# Fitting a nanobody to a TusA family sulfurtransferase

The site on this bacterial TusA family sulfurtransferase posed a mixed chemical problem. Its helices and loops placed methionines, prolines and a leucine beside two glutamates and an arginine, so a binder had to cover nonpolar surface while accommodating charges of both signs.

Target sequence: MTASDVKENVILVDCINQNCPMPLVNTRATIMKSKKGDIIKVIGTHPQSFEEIPMALDAMGKKIIEKRQEGNKWYIVFEV

Starting nanobody (VHH): QVQLQESGGGLVQAGGSLRLSCAASGSISGIISTGWYRQAPGKEREFVATITSRGRTRYADSVKGRFTISRDNAKNTVYLQMNSLKPEDTAVYYCAVLKPDEDDEDDIDYYWGQGTQVTVSS

Predicted complex (target, then binder):
């Protein structure tokens, strides 16, 4: 049995100053390029996307690891 | 798939009111949110208001206090009541729903109506 030596790579999706629908579009595109178990961090500023992206991820069955709003910016971290 | 029918647009004087309707039919299961967006000539489409499946509402800062989004679940219709209209509100208004594709639950996307013109004259 080989222990996993591969560090998880955090894939960044930068949606700063993007409005709906682009943050979700770019998140979906990144999911499609990724593999199960990859960690994606989405950052953005549009408040509606901060509400809608977690709901969409939940509907897709993705595990949300963390979400946080820091001033006018937010991030969502999830596992594919 | 889902079909969206917008109505209620038109020409109105500044200070006036309009009520937009967005009736959804066809594949309407799993709707996560329904919202209104607008696009003025030469500008990018911008968020106006949304209501989630749980009833939570959110508004763009430029319309807070003037516009109200609401939903009639029995009619599968979402409304945008627009009061105290200004010339800067002139745009094509689009209804959109966020939902899974009927054939692929992992394919969450926005589905758009054709738009309705709102023109606010001075």
């Amino acid at each position: 049995m080989t222990a996993s030596d591969v560090k998880e790579n955090v894939i960044l999706v930068d949606c700063i100053n993007q409005n709906c629908p682009m943050p979700l579009v770019n998140t979906r595109a990144t999911i499609m390029k990724s593999k199960k178990g990859d960690i994606i961090k989405v950052i953005g500023t549009h408040p509606q996307s901060f509400e809608e992206i977690p709901m969409a991820l939940d509907a897709m069955g993705k595990k949300i690891i963390e979400k946080r709003q820091e001033g006018n910016k937010w991030y969502i971290v999830f596992e594919v | 798939q889902v079909q969206l029918q917008e109505s209620g647009g038109g020409l109105v004087q500044a200070g006036g009111s309009l009520r937009l309707s967005c009736a959804a039919s066809g594949s309407i299961s799993g709707i996560i949110s329904t919202g209104w967006y607008r696009q003025a000539p030469g500008k990018e489409r911008e968020f106006v208001a949304t209501i989630t499946s749980r009833g939570r509402t959110r508004y763009a800062d430029s319309v807070k206090g003037r516009f109200t989004i609401s939903r009639d679940n029995a009619k599968n219709t979402v409304y945008l009541q627009m009061n105290s209209l200004k010339p800067e509100d002139t745009a094509v208004y689009y209804c959109a729903v966020l939902k899974p594709d009927e054939d692929d639950e992992d394919d969450i996307d926005y589905y758009w109506g054709q738009g309705t013109q709102v023109t606010v004259s001075s």

All structures and outcomes here were computed predictions, assessed at the interface, and none was measured. Each step was compared with the template, the best design up to that point. Residues are numbered sequentially along each chain, without an antibody numbering scheme.

## Around the target's Glu52

Step 1 combined D106G and Y110G in CDR3, and the modelled interface deteriorated sharply. In the template, Tyr110 had covered the target's Cys20, Pro21, Leu24 and Glu52 and hydrogen-bonded to that glutamate, while Asp106 only grazed target Met60. The variant could not be placed with confidence. Losing the ring seemed the likelier cause, although two glycines may also have loosened the loop.

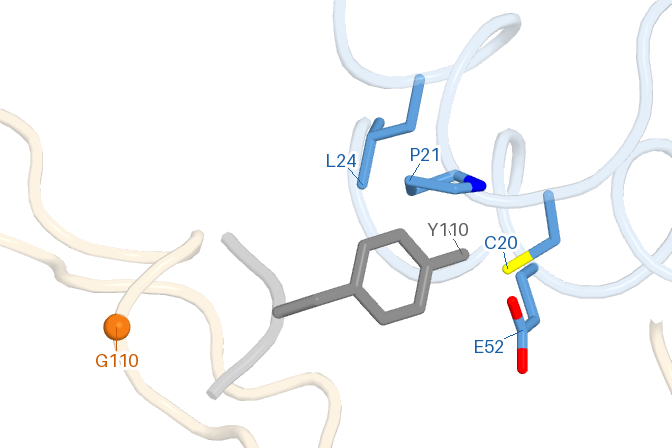
Y110G laid onto the template's pose near target Cys20, Pro21, Leu24 and Glu52, with the old side chain gray, the new one orange and target residues blue. Only one of the repeated predictions is pictured each time, with dashes for its possible hydrogen bonds; some don't hold up in repeat predictions, and the text doesn't count them.

Step 2, S33N in CDR1 with E105Y in CDR3, was predicted to be deleterious. The binder's Ser33 had hydrogen-bonded to target Glu52, whereas Glu105 had no consistent partner. No reliable pose emerged. Asparagine may have been too long to reproduce the serine's bond, but the edits were not separated.

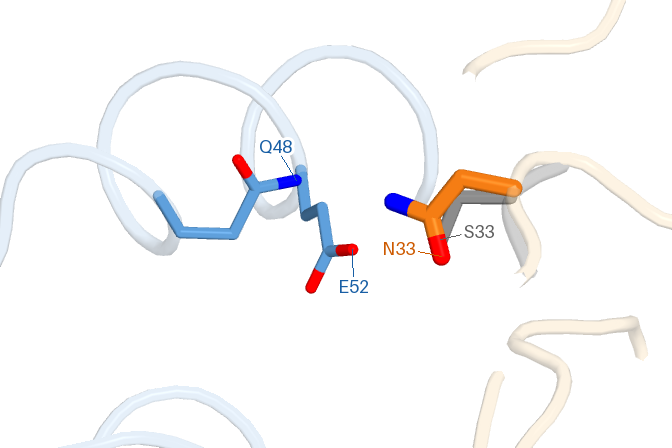
S33N laid onto the template's pose, beside target Gln48 and Glu52.

## The Glu51 patch and the base of CDR3

With R58F in CDR2, step 3, the modelled interface improved greatly. Arg58 had lain against the target's Pro47 and Gln48 and formed a salt bridge with its Glu51. Phe58 gave up the bridge but packed against all three, suggesting that a flat ring suited this surface better than a flexible cation. Elsewhere, binder Tyr37, Arg54 and Tyr110 gained contact with target Pro21, Met55 and Val25, respectively, while Tyr110 lost its packing against target Glu52. This variant became the template.

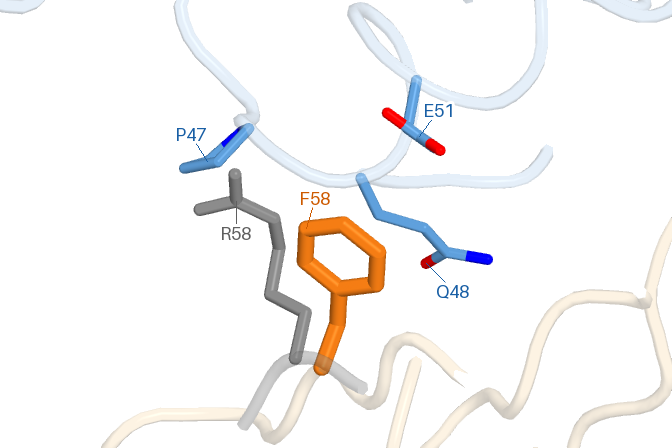
R58F with target Pro47, Gln48 and Glu51.

Step 4 made R56Y, also in CDR2, and was predicted to be strongly deleterious. Arg56 had formed a salt bridge with target Glu51, and the tyrosine variant had no dependable pose. Tyrosine cannot supply that charge, which may have mattered more with position 58 already neutral.

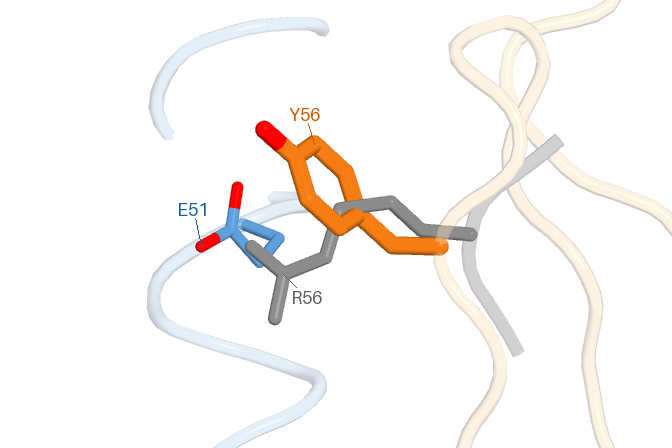
R56Y beside target Glu51.

The modelled interface deteriorated severely in step 5, with L98F in CDR3. Leu98 had rested on the target's Leu24 and Glu52; with phenylalanine, the binder's placement became uncertain. The larger, rigid ring probably did not fit the same space.

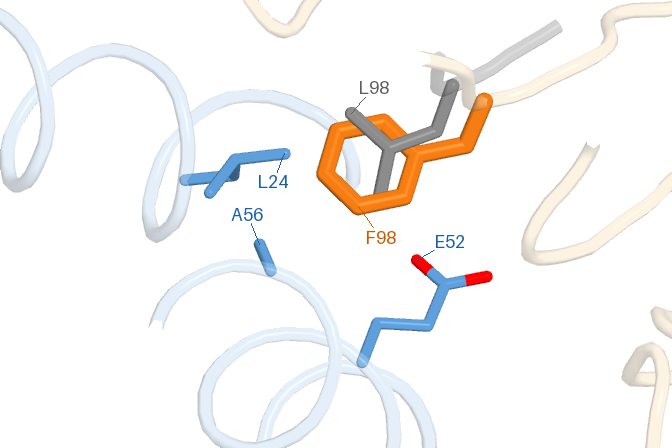
L98F with target Leu24, Glu52 and Ala56.

## CDR2 and the acidic stretch of CDR3

Step 6 paired R56G with D107S and was predicted to be highly deleterious. Two salt bridges disappeared: Gly56 no longer reached target Glu51, and Ser107 only brushed target Arg28. The binder's Asp109 also stopped packing against Arg28. Lost charge pairing was a plausible cause, though neither edit's share could be assigned.

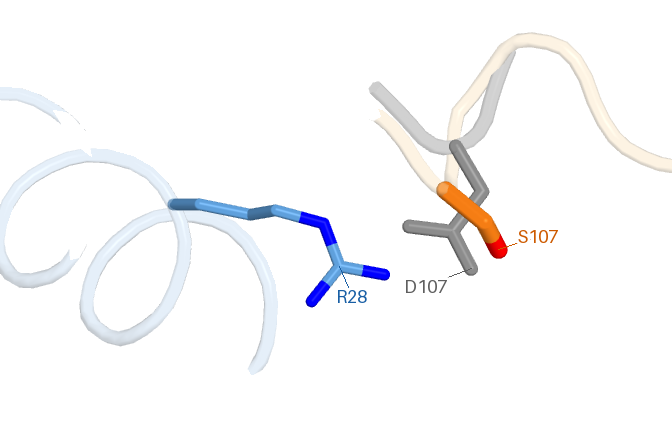
D107S beside target Arg28.

Step 7 paired T52N with D106E and was predicted to be highly beneficial. Asn52 lay against target Met55, as threonine had. Glu106 packed against target Met60, where the shorter aspartate had only skimmed Ala59 and Met60, and binder Ser33 lost its packing against target Glu52. The added reach may have helped, but these modest changes did not explain so large a gain. Both edits entered the template.

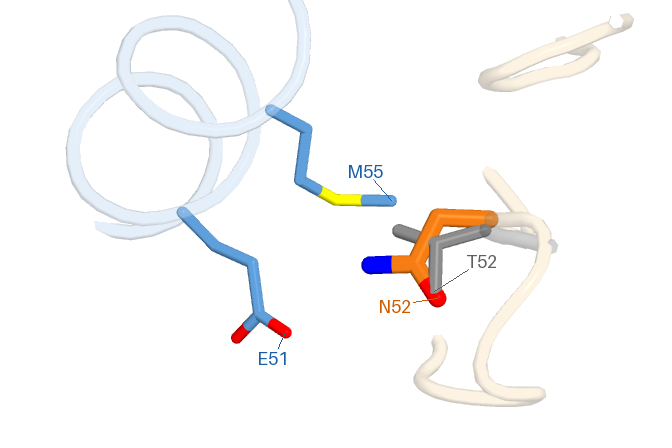
T52N with target Glu51 and Met55.

After T50V and D109E in step 8, the modelled interface deteriorated markedly. Val50 still touched target Gln48, though without threonine's hydroxyl. Glu109 lost both the packing and the salt bridge that aspartate had made with target Arg28, hinting that length mattered as well as charge. Binder Phe58 and Glu106 also lost their packing against target Pro47 and Met60, respectively.

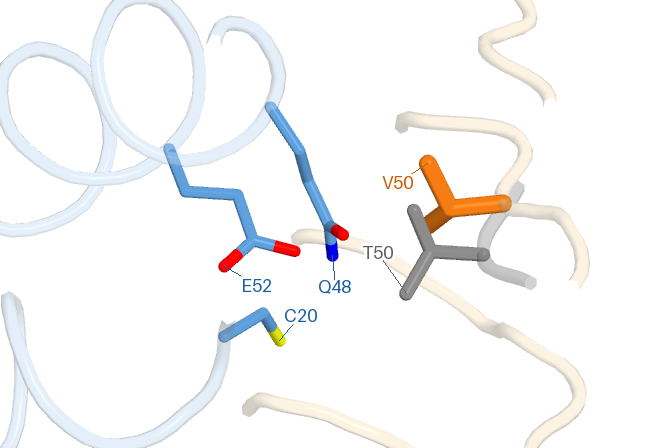
T50V with target Cys20, Gln48 and Glu52.

F58S, step 9, was predicted to be strongly deleterious. The ring's cover of target Pro47, Gln48 and Glu51 vanished and the pose shifted, with Ser58 hydrogen-bonding to Glu51 and touching Met55. Binder Tyr37 and Asn52 gained hydrogen bonds to the target's Glu52 and Met55 backbone, and Thr50 reached Met55. However, binder Ile32, Tyr37 and Phe47 came away from target Met55, Pro21 and Cys20, respectively. The new bonds apparently could not compensate for the lost nonpolar packing.

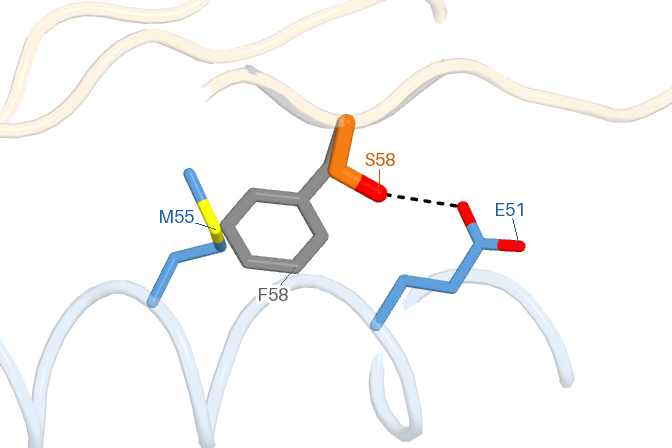
F58S near target Glu51 and Met55, with the old binder laid onto the new pose.

Step 10, I108A in CDR3, was predicted to be neutral, and the template kept isoleucine. Ala108 retained the backbone hydrogen bond to target Arg28 and contact with Met60, but no longer reached Ala56 or Ala59. Binder Glu106 also slipped off Met60. A backbone bond needs no particular side chain, which may explain the tolerance.

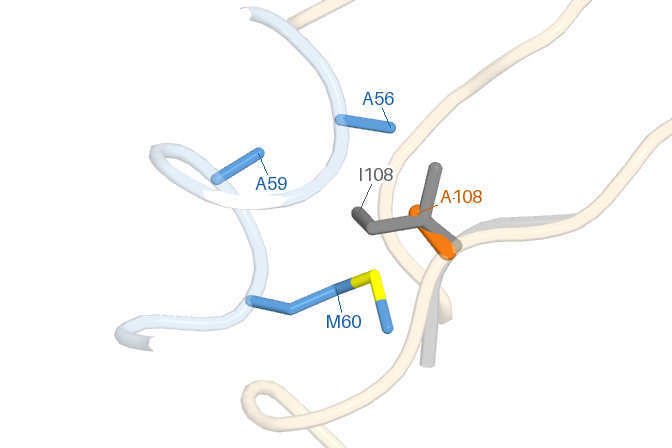
I108A with target Ala56, Ala59 and Met60.

In step 11, F58R with D109I, the modelled interface deteriorated greatly. The edits removed the ring over target Pro47, Gln48 and Glu51 and the carboxylate paired with target Arg28, leaving no trustworthy pose. Arginine had already ranked well below phenylalanine at position 58, so the cost of Ile109 itself remained unknown.

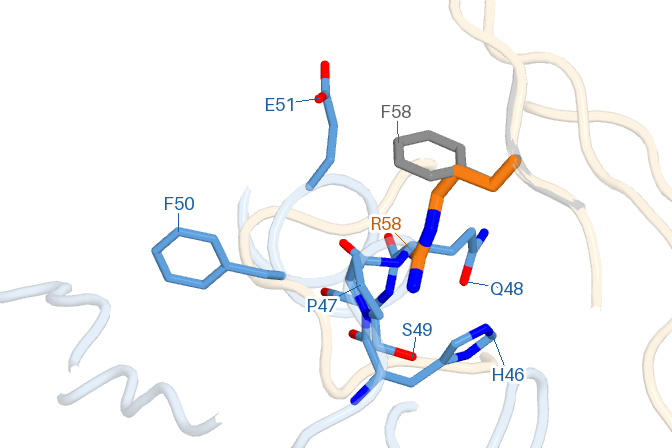
F58R laid onto the template's pose, along the target segment from His46 to Glu51.

L98A and D107T, step 12, were together predicted to be severely deleterious. Ala98 scarcely reached the target's Leu24 and Glu52, and Thr107 traded the salt bridge for glancing contact with target Arg28 and Met60. Binder Glu106 again lost Met60. Alongside step 5, this suggested that position 98 suited a medium-sized side chain, although the missing charge could also account for the result.

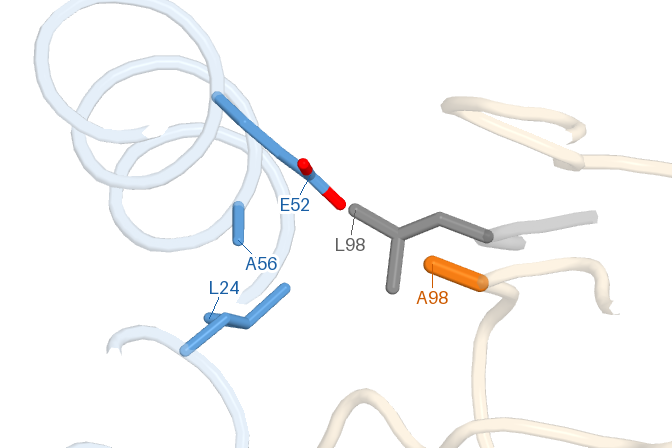
L98A with target Leu24, Glu52 and Ala56.

## The target's Met55 helix and its surroundings

Step 13 introduced R54K in CDR2 and E106V in CDR3, and the modelled interface improved. Lys54 stayed against target Met55 but lacked arginine's salt bridge to Glu51, while Val106 took over the glutamate's contact with target Met60. A nonpolar valine may be a better neighbour for methionine, but neither edit was tested alone. Both were carried forward.

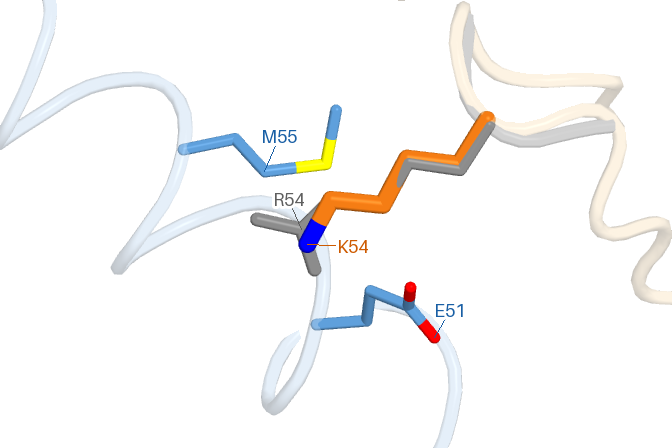
R54K with target Glu51 and Met55.

Step 14 introduced I32W in CDR1 and was predicted to be highly deleterious. Ile32 had nestled against the target's Met55 and Ala56, and the variant yielded no convincing pose. The indole was probably too bulky so close to the helix.

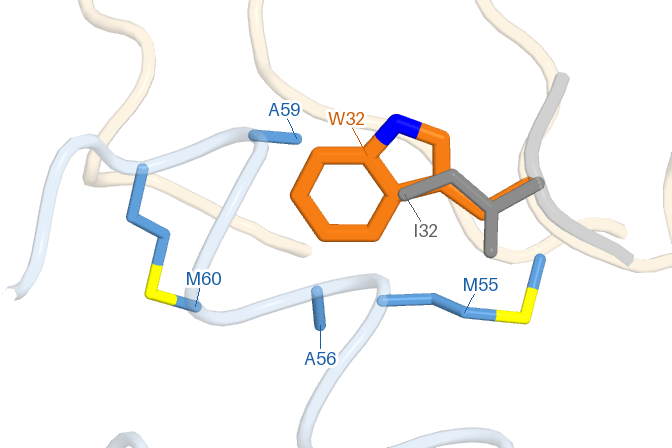
I32W laid onto the template's pose, near target Met55, Ala56, Ala59 and Met60.

With N52T and D109V in step 15, the modelled interface deteriorated steeply. Asn52 had contacted target Met55, and Asp109 had paired with target Arg28; the variant could not be reliably positioned. Threonine had occupied position 52 in earlier templates, so suspicion fell more on the lost carboxylate, though the reversion may have contributed.

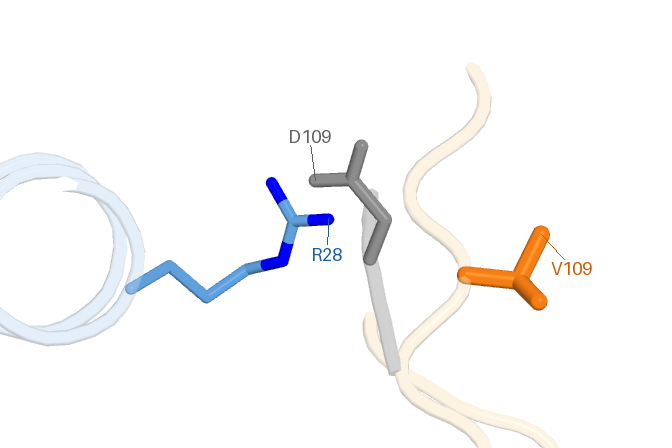
D109V laid onto the template's pose, beside target Arg28.

Step 16, S33R with Y110H, was predicted to be strongly deleterious. Both original hydroxyls had hydrogen-bonded to target Glu52, and Tyr110 had also covered target Pro21, Leu24 and Val25. The variant's pose was uncertain. Arginine may have been too large despite its complementary charge, and histidine too short and polar to replace tyrosine.

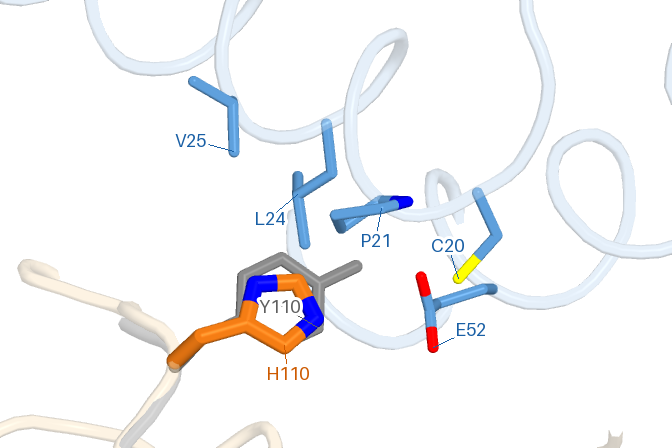
Y110H laid onto the template's pose, near target Cys20, Pro21, Leu24, Val25 and Glu52.

## The whole interface

The highest-ranked design was that of step 13, differing from the start by T52N, R54K, R58F and D106V. Its modelled interface was greatly improved over the start and was predicted with confidence.

Final nanobody: QVQLQESGGGLVQAGGSLRLSCAASGSISGIISTGWYRQAPGKEREFVATINSKGRTFYADSVKGRFTISRDNAKNTVYLQMNSLKPEDTAVYYCAVLKPDEDDEVDIDYYWGQGTQVTVSS

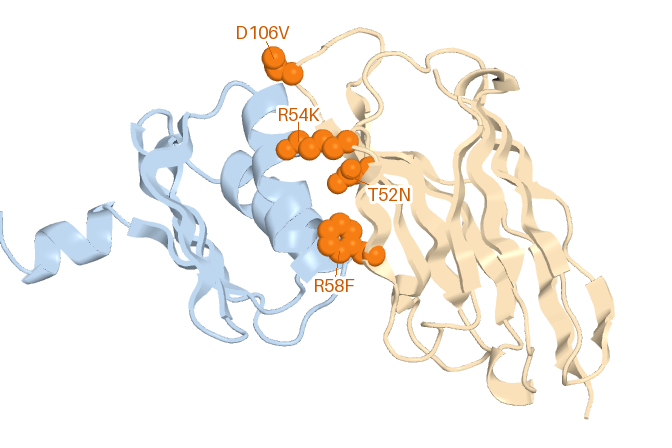
The final complex, with the target pale blue, the binder pale orange and side chains that differ from the start as orange spheres.

The predictions favored closely fitted nonpolar packing, supported by partners for the target's charges. Single edits gave the clearest evidence: the binder fared best with an aromatic Phe58 over target Pro47 and Gln48, a positive Arg56 at target Glu51, and aliphatic Ile32 and Leu98 against target Met55 and Leu24.

Paired edits pointed, less directly, to keeping the hydroxyls of Ser33 and Tyr110 at target Glu52, and the short acidic Asp107 and Asp109 at target Arg28. Binder Asn52, Lys54 and Val106 were favored along the target's methionines, while position 108 tolerated alanine. The predictions argued against bulky rings at binder positions 32 and 98, replacing the rings at 58 and 110, and removing the charges at 56, 107 and 109.